The surface this binder covers has two characters: a greasy stretch built largely from strands, and a rim where charged and polar side chains gather. It belongs to a MoaD/ThiS family protein from Xanthomonadaceae, and the binder is an antibody Fv, with paired VH and VL domains. No one has measured any of the binding described here; the structures and the outcomes alike are computed.

The target's sequence reads: MDRKEDGAAASAPSLADVVVLIPSGLRRFTGQAGSVDVQAETVGQALRLISDQYPLLRTQMFAGDQQLRRFINVFLNSKDIRFLQQEQTPLRPQDVITILPAIAGG

The starting binder, our first template, reads: VH: QVQLQQSGPDVVRPGVSVKISCKGSGYDLTLYNIHWVKQSHAKSLEWIGVIFIIVDPTKYNQKFKGKAAITVDKSSSTAYLELARLTSEDSAIYYCASKDGDGTMAYWGQGTSVTVSS VL: DIVLTQSPATLSVTPGDSVSLSCRASQTISDNLHWYQQKSHESPRLLIKYATTLESGIPSRFSGSGSGTDFTLSINSVETEDFGMYFCQQVNSRPLTFGAGTKLELK

The two are predicted to dock like this:
């Protein structure tokens, strides 16, 4: 599925090697790792893979209904996924996912 | 518009180090990453590595481990490439580059020439 | 590391000619290939992303095709400003790698 903003032709869905960036305030939940390499098809899948690997991070990122907490902002490269397809946003190899908790609930 | 401004050219002797800067502006760069690319005379471009400005982890091409060190100063949005123990093989133009929102390297600095001369 | 082999190394043409530049990957990279132009004393300029998608602001005489291992950049009716180097880049796997380039020059 294409990202809606770039209009690029869709490639067949496939696992992509991507990096997930962990801000300093969350690194105590990832053993101080600042980045985690994962292989995933969508942003949501990538977030769940790291939360399965790091259960303490999962409680910071997700509510009990598997919904991403509202104060967690997620960017694919430089774009907020709220302006893409949210957790269904497809990944391409070497994409960068950034997790940023909101400070002021903005 | 994203802009990447690199430091000026260096002519140095073998065995010393050089540190190249790349200052970003045009402001979503805090979510962008800074890649470094080497271009030897008449040779293809070689990817050195990447640093992520806001969270500062790095990834390196294994070929450049021990030769290159990539760092960032987040307050000035400036990335640095330090090259150690220079030899004539290190003479090249070094570019910084950043991905756009599609994940492609669309923004390039003007390049920094490093010449290692005896 | 994924090796990209570009051919020919040099292509001598007259303005108005149509040309094709080849890039072959050492393993499948799907469509994860970009094309760059680099004129003398300039930084690389993105032309084609993901094998076939023309970057905004790039003239429509440029086009890209291919997937898997064999990729082609085509220039329909070369203009004088098109002379320079053309590089392919794979973004399928780290380390990111580039081809050695094709020089497009005036015959």
């Amino acid at each position: 599925m294409d990202r809606k903003e770039d209009g690029a032709a869709a490639s067949a869905p496939s696992l992509a090697d991507v990096v997930v960036l962990i801000p300093s305030g969350l690194r105590r939940f990832t053993g101080q790792a600042g980045s985690v390499d994962v292989q995933a098809e969508t942003v949501g899948q990538a977030l769940r893979l790291i939360s399965d690997q790091y259960p303490l991070l999962r409680t910071q990122m997700f509510a009990g209904d598997q919904q991403l907490r509202r104060f967690i902002n997620v960017f694919l490269n430089s774009k907020d996924i709220r302006f893409l397809q949210q957790e269904q946003t497809p990944l391409r190899p070497q994409d960068v996912i950034t997790i940023l908790p909101a400070i002021a609930g903005g | 518009q994203v802009q990447l401004q690199q430091s000026g050219p260096d002519v140095v002797r073998p065995g010393v180090s050089v540190k190249i800067s790349c200052k970003g502006s045009g402001y979503d760069l805090t979510l962008y990453n800074i890649h470094w690319v080497k271009q030897s005379h008449a040779k293809s471009l070689e990817w050195i590595g990447v640093i992520f400005i806001i969270v500062d982890p790095t990834k390196y091409n294994q070929k450049f481990k021990g030769k290159a060190a990539i760092t960032v100063d987040k307050s000035s949005s400036t990335a640095y490439l330090e090259l150690a123990r220079l030899t004539s093989e290190d003479s090249a133009i070094y570019y910084c580059a950043s991905k756009d929102g599609d994940g492609t390297m669309a923004y390039w600095g003007q390049g920094t020439s490093v010449t290692v001369s005896s | 590391d994924i090796v990209l082999t570009q051919s020919p190394a040099t292509l001598s043409v007259t303005p108005g000619d149509s040309v094709s530049l080849s890039c072959r990957a050492s393993q499948t990279i799907s469509d994860n290939l970009h094309w760059y132009q680099q004129k003398s004393h300039e930084s690389p300029r993105l032309l084609i992303k993901y094998a076939t998608t023309l970057e905004s602001g790039i003239p429509s005489r440029f086009s890209g095709s291919g997937s898997g291992t064999d990729f082609t950049l085509s220039i329909n009716s070369v203009e004088t400003e098109d002379f320079g180097m053309y590089f392919c880049q794979q973004v399928n796997s780290r380390p990111l790698t580039f081809g050695a380039g094709t020089k497009l020059e005036l015959k």

Numbers run sequentially along each chain as shown. On the target, Leu21, Val96 and Leu100 supply much of the grease, Asp37 and Arg92 supply charge, and Pro93 and Gln94 lie in a loop. In the starting model, VH Phe52 and Val55 cover the greasy part, VH Lys59 and VL Arg94 pair with Asp37, and VL Asp31 pairs with Arg92. Each trial swaps residues in the current template, which changes only when a variant is predicted to be better.

What does VH Tyr32Phe/Asp100Gly with VL Asn32Tyr do to binding?

Prediction: it weakens binding, so the template stays. VH Tyr32, in CDR-H1, touches target Ser78, and Phe32 loses that contact. VH residue 100, in CDR-H3, stays only lightly in touch with Asn77 and Ser78. VL Tyr32, in CDR-L1, reaches Arg92 as well as Pro93, yet the neighbouring VL Asp31 loses its salt bridge to Arg92, and VH Asp102 loses its own to Lys79. Those lost charge pairs may explain the decline, though the three swaps cannot be separated.

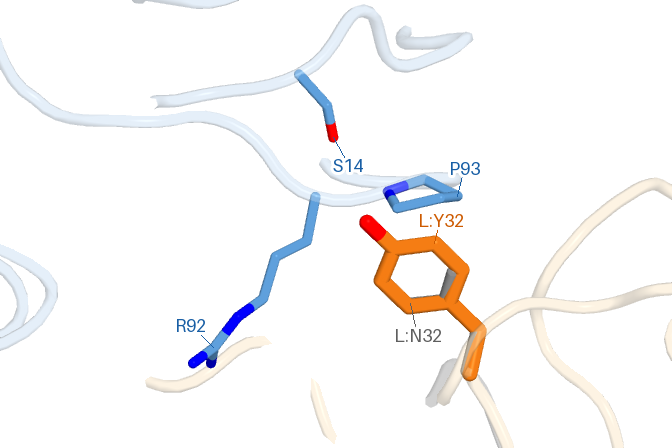
VL Asn32Tyr near target Ser14, Arg92 and Pro93, with the old side chain in gray, the new one in orange and the target's residues in blue. These views use one predicted model apiece and draw its polar contacts as dashes; a bond that most other predictions lack is treated as absent in the text.

With respect to the target, would you kindly let me know whether the VH Tyr32Gly with VL Asn32Leu/Ser93Asp variant is predicted to be an improvement on the template?

Prediction: no, a large step backward; the template stands. The model finds no binding arrangement it can trust, so there are no new contacts to read. What is at stake is clearer: Tyr32 covers Ser78, VL Asn32 rests on Pro93, and VL Ser93, in CDR-L3, lightly meets Gln94. Glycine has no side chain to replace the tyrosine's, which may contribute.

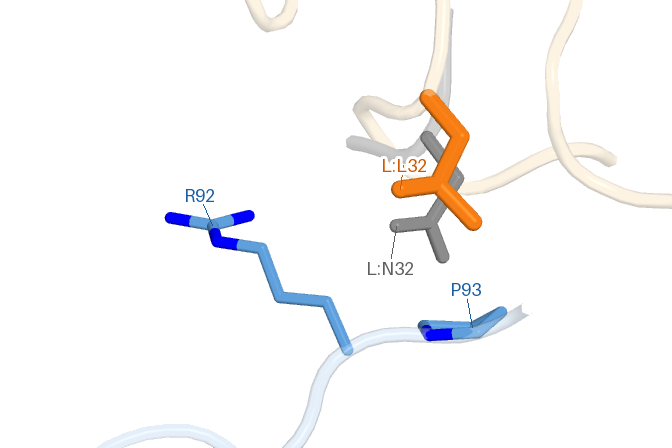
VL Asn32Leu beside target Arg92 and Pro93.

Is binding to the target enhanced by the VH Lys99Val/Gly101Ala with VL Arg94Thr variant?

Prediction: no, diminished, and the template is kept. VH Lys99, in CDR-H3, hydrogen-bonds to the backbone of Gln94; Val99 has no steady contact. VL Arg94, in CDR-L3, gives up its salt bridge to Asp37 and its hydrogen bond to Gln94, since threonine is short and uncharged. VH Ala101 gains a backbone hydrogen bond to Asn77 and contact with Lys79. The likely reading is that these gains don't repay the lost polar contacts.

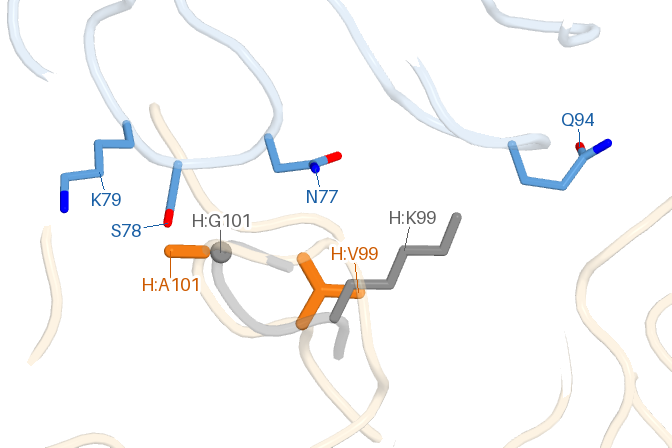
VH Lys99Val and Gly101Ala near target Asn77, Ser78, Lys79 and Gln94.

If we introduced VH Lys59Val/Asp102Arg with VL Ser93Gln, should we expect the binder to improve?

Prediction: no, expect a steep decline, with the template unchanged. Again the model settles on no reliable placement. In the template, VH Lys59, in CDR-H2, bonds to Ser35 and pairs with Asp37, while VH Asp102, in CDR-H3, pairs with Lys79. Valine cannot form a salt bridge, and arginine sets positive against positive at Lys79. Either could hurt; the part played by VL Gln93 is unknown.

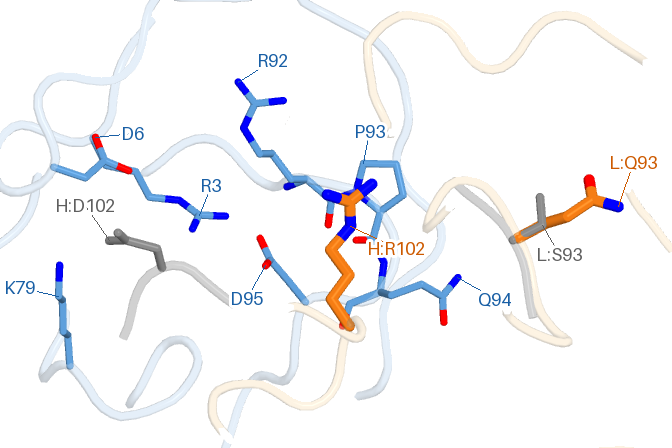
VH Asp102Arg and VL Ser93Gln, laid onto the earlier design's pose, near target Lys79, Arg92, Pro93 and Gln94.

What does VH Phe52Leu with VL Tyr50Arg/Val91Phe do to binding?

Prediction: it weakens binding, and the template remains. The whole pose shifts. VH Leu52, in CDR-H2, swaps contact with Val96 for Val19 and keeps Leu21. VL Arg50, in CDR-L2, finds a salt bridge with Asp6 but sits close to Arg92, a like charge. VL Phe91, in CDR-L3, settles on Pro93. Meanwhile VH Leu31 loses Phe75 and Ser78, and VH Val55 loses its backbone hydrogen bond to Arg27. Repulsion at Arg92 is one plausible cause among several.

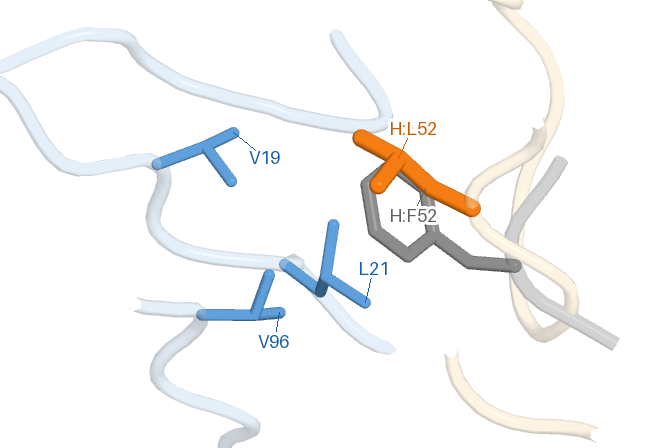
VH Phe52Leu near target Val19, Leu21 and Val96.

With respect to the target, would you kindly let me know whether the VL Ser93Arg variant is predicted to be an improvement on the template?

Prediction: no, roughly equal, so the template is retained. Ser93 only grazes Gln94, and Arg93 only grazes Gln94 and Asp17. The longer, charged side chain makes no firm new bond, which fits the flat result.

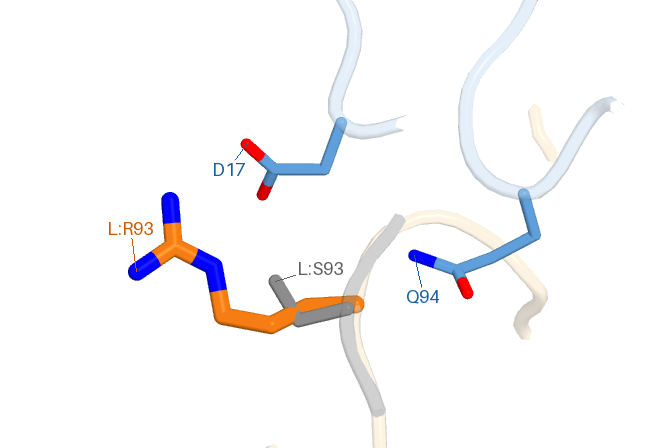
VL Ser93Arg near target Asp17 and Gln94.

Is binding to the target enhanced by the VH Phe52Ser/Lys99His with VL Arg94Tyr variant?

Prediction: no, greatly diminished; the template holds. No trustworthy pose emerges. Phe52 covers Leu21 and Val96, Lys99 bonds to the backbone of Gln94, and VL Arg94 pairs with Asp37. Serine is small and polar where the target is greasy, and tyrosine lacks arginine's charge, so both are reasonable suspects.

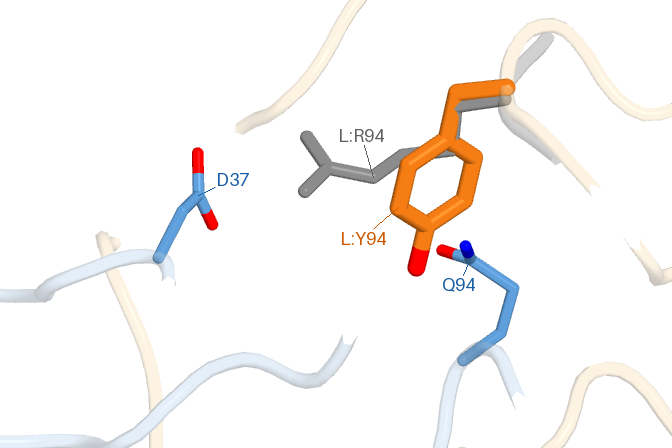
VL Arg94Tyr, laid onto the earlier design's pose, near target Asp37 and Gln94.

If we introduced VH Val55Phe, should we expect the binder to improve?

Prediction: yes, improvement expected, and this variant becomes the template. Val55, in CDR-H2, touches Leu21 and Pro23. Phe55 touches both and adds Ile22, Thr98 and Leu100, while the backbone hydrogen bond to Arg27 survives. The salt bridge between VH Asp102 and Lys79 disappears, but a larger hydrophobic side chain on a greasy patch probably more than compensates.

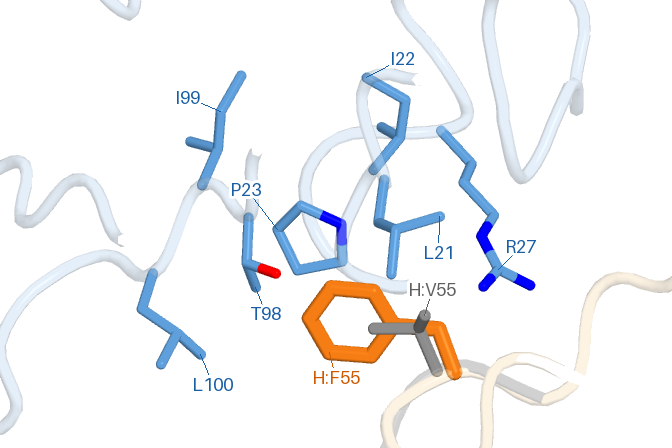
VH Val55Phe near target Leu21, Ile22, Pro23, Thr98 and Leu100.

What does VH Ile54Met/Gly101Gln with VL Asn32Met do to binding?

Prediction: it weakens binding, leaving the template in place. VH Ile54, in CDR-H2, touches Thr98 and Leu100; Met54 holds neither steadily. Gln101 trades the backbone hydrogen bond to Asn77 for contact with Lys79. VL Met32 adds Arg92 to Pro93, and VL Asn92 also gains Pro93, but VL Leu96 lets go of Gln94. Lost hydrophobic contact at position 54 may matter, though nothing here isolates it.

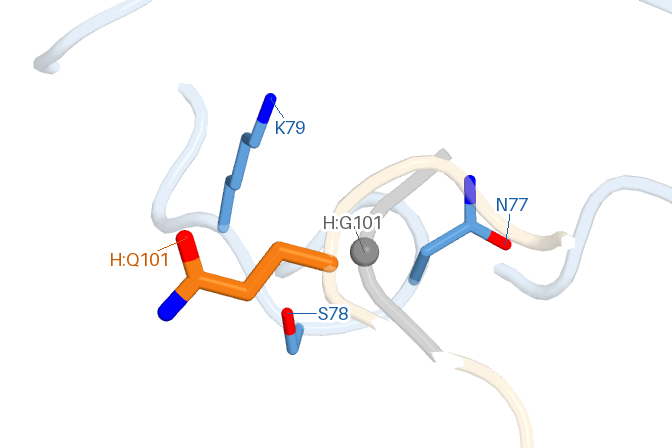
VH Gly101Gln near target Asn77, Ser78 and Lys79.

With respect to the target, would you kindly let me know whether the VH Leu31Ile variant is predicted to be an improvement on the template?

Prediction: no, roughly equal, and the template carries on. Leu31, in CDR-H1, touches Phe75 and Ser78; Ile31 keeps only Ser78. The two side chains are equally greasy and similar in size, which may be why so little changes.

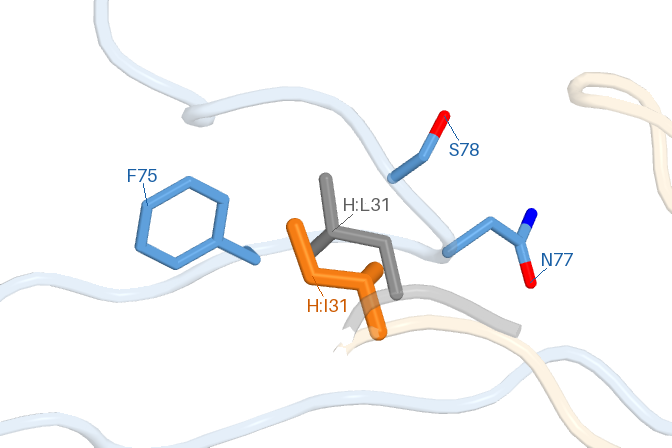
VH Leu31Ile near target Phe75, Asn77 and Ser78.

Is binding to the target enhanced by the VH Phe52His/Gly101Asp/Asp102Tyr variant?

Prediction: no, diminished; the template is not replaced. His52 keeps Leu21 but loses Val19 and Val96. Asp101 exchanges a backbone hydrogen bond to Asn77 for a hydrogen bond to Ser78 and contact with Lys79, and Tyr102 reaches Lys4. VH Ile54 also loses Leu100, and VL Leu96 loses Gln94. Histidine is more polar than phenylalanine, a likely handicap on this greasy patch.

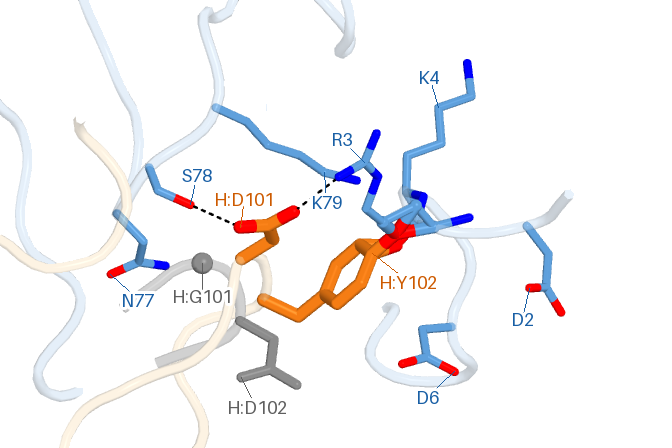
VH Gly101Asp and Asp102Tyr near target Lys4, Asn77, Ser78 and Lys79.

If we introduced VL Asn32Arg, should we expect the binder to improve?

Prediction: no, expect a decline, so the template stays put. This one is instructive because the swap stands alone. Arg32 keeps Pro93, bonds to its backbone, touches Arg92 and forms a salt bridge with Asp95. More contacts, then, but a worse prediction. The new positive charge lies close to Arg92, and that repulsion probably costs more than the gains return.

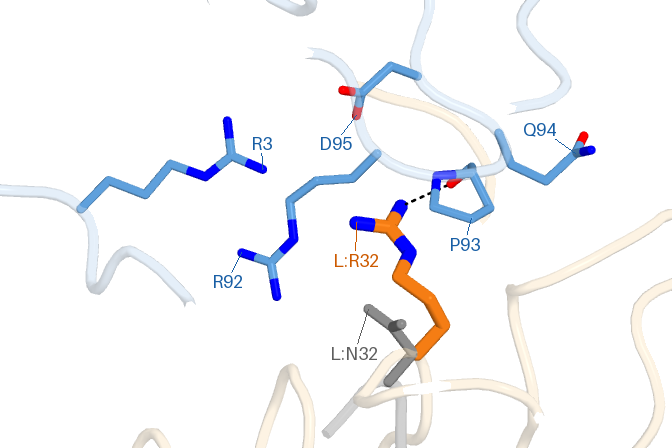
VL Asn32Arg near target Arg92, Pro93 and Asp95.

What does VH Phe55Tyr with VL Asn92Ser/Arg94Ser do to binding?

Prediction: it weakens binding, and the template is kept. Tyr55 holds most of Phe55's contacts and gains a hydrogen bond to the backbone of Ile99, but loses Leu100. VL Ser92, in CDR-L3, still makes only light contact. VL Ser94 forfeits the salt bridge to Asp37 and the hydrogen bond to Gln94. That lost charge pair is a likely contributor, though Tyr55 alone remains untested.

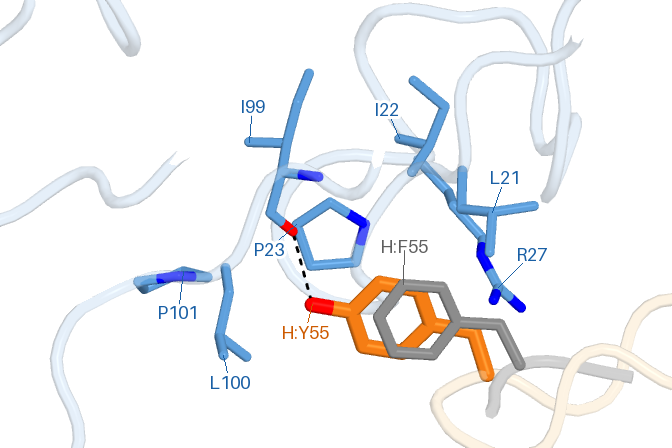
VH Phe55Tyr near target Leu21, Ile22, Pro23, Ile99 and Leu100.

With respect to the target, would you kindly let me know whether the VH Phe55Pro with VL Asp31Val/Asn32Leu variant is predicted to be an improvement on the template?

Prediction: no, a large step backward, and the template survives. The model offers no dependable pose. Proline is smaller than phenylalanine and not aromatic, so it is poorly equipped to cover the same greasy patch. Val31 cannot pair with Arg92 as Asp31 does. Which swap does the damage is left open.

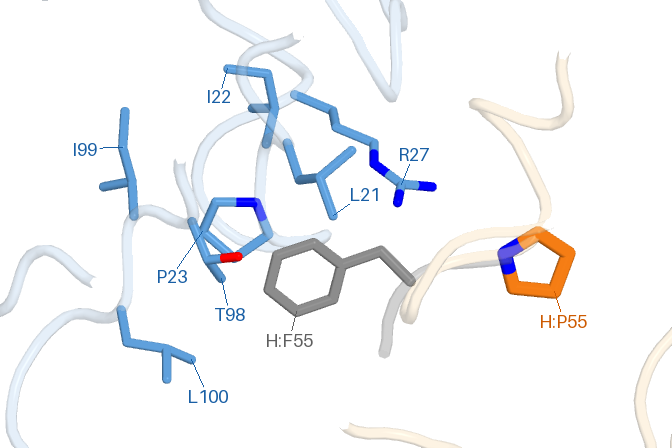
VH Phe55Pro, laid onto the earlier design's pose, near target Leu21, Ile22, Pro23 and Leu100.

Is binding to the target enhanced by the VH Pro57Ile variant?

Prediction: yes, enhanced, and Ile57 joins Phe55 in the template. Pro57, in CDR-H2, touches Gly34 and Ser35. Ile57 keeps both and adds Leu21. VH Phe55 loses its backbone hydrogen bond to Arg27, yet the added hydrophobic contact seems to outweigh that.

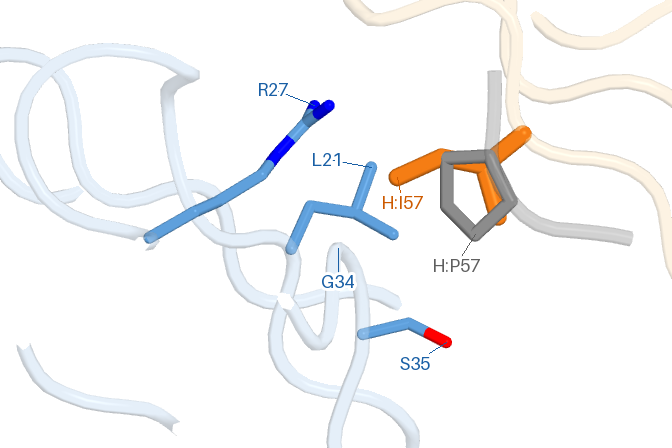
VH Pro57Ile near target Leu21, Gly34 and Ser35.

If we introduced VH Ile57Leu, should we expect the binder to improve?

Prediction: no, expect no meaningful change; Ile57 stays in the template. Leu57 keeps Gly34 but drops Leu21 and Ser35. The contacts alone would suggest a loss, so they don't explain the steady result, although the two side chains are alike in size and greasiness.

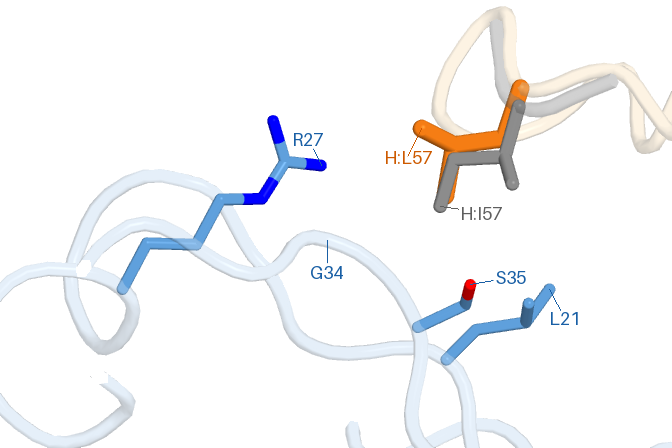
VH Ile57Leu near target Leu21, Gly34 and Ser35.

What does VH Phe52Tyr/Phe55Asn with VL Asp31His do to binding?

Prediction: it weakens binding badly, and the template is unchanged. Tyr52 keeps Val19, Leu21 and Val96. Asn55, however, loses every hydrophobic contact of Phe55 for one hydrogen bond to the backbone of Gly34, and VL His31 drops the salt bridge to Arg92. A returning VH Asp102 to Lys79 salt bridge doesn't rescue it. Since Tyr52 holds its place, suspicion falls on the other two swaps.

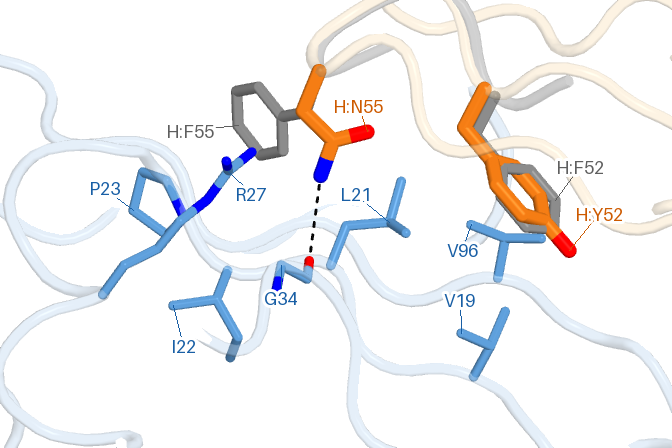
VH Phe52Tyr and Phe55Asn near target Val19, Leu21, Pro23, Gly34 and Val96.

With respect to the target, would you kindly let me know whether the VH Phe52Tyr/Thr104Ile with VL Asn32His variant is predicted to be an improvement on the template?

Prediction: yes, an improvement, and all three swaps enter the template. Tyr52 again keeps Val19, Leu21 and Val96. VH residue 104, in CDR-H3, has no steady target contact before or after. VL His32 gives up a hydrogen bond to Arg92 but keeps Pro93. Nearby, VL Tyr50 and Val91 both gain Pro93, and Val91 adds a backbone hydrogen bond to Gln94. This fuller light-chain contact may account for the gain, but no single swap can claim it.

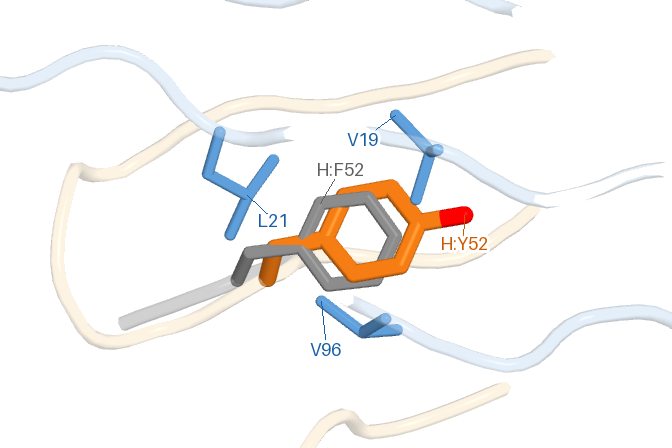
VH Phe52Tyr near target Val19, Leu21 and Val96.

That last template is the best design overall, predicted to be far better than the start. It carries VH Tyr52, Phe55, Ile57 and Ile104, with VL His32, and reads: VH: QVQLQQSGPDVVRPGVSVKISCKGSGYDLTLYNIHWVKQSHAKSLEWIGVIYIIFDITKYNQKFKGKAAITVDKSSSTAYLELARLTSEDSAIYYCASKDGDGIMAYWGQGTSVTVSS VL: DIVLTQSPATLSVTPGDSVSLSCRASQTISDHLHWYQQKSHESPRLLIKYATTLESGIPSRFSGSGSGTDFTLSINSVETEDFGMYFCQQVNSRPLTFGAGTKLELK

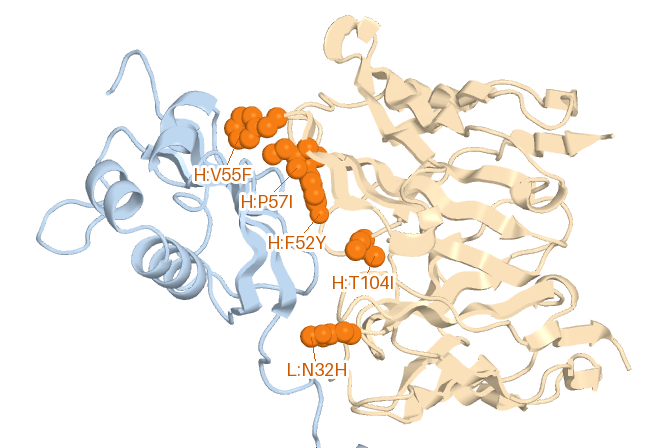
The whole final complex, with the target in pale blue, the binder in pale orange, and the side chains that differ from the start as orange spheres.

So what does this target want from a binder? The predictions favor a greasy CDR-H2. VH 55 is the clearest case: phenylalanine beats valine on its own, while variants carrying tyrosine, asparagine or proline there all fall, always in company. At VH 57, isoleucine beats proline, and leucine does about as well. VH 52 seems to suit an aromatic ring, phenylalanine or tyrosine; leucine, serine and histidine appear only in weaker combinations. Isoleucine at VH 54 is worth keeping, with the same caution.

Around that patch, charge should be matched. The models favor VH Lys59 and VL Arg94 facing Asp37, and VL Asp31 facing Arg92; every variant that removes one of these is predicted to be worse, though never by that swap alone. At VL 32, avoid arginine, whose harm is isolated; histidine sits in the best design, its own share unproven. VH 31 and VL 93 look more forgiving, the first accepting isoleucine and the second arginine. And the lesson of VL Asn32Arg deserves remembering: a longer list of contacts doesn't guarantee a better prediction when like charges meet.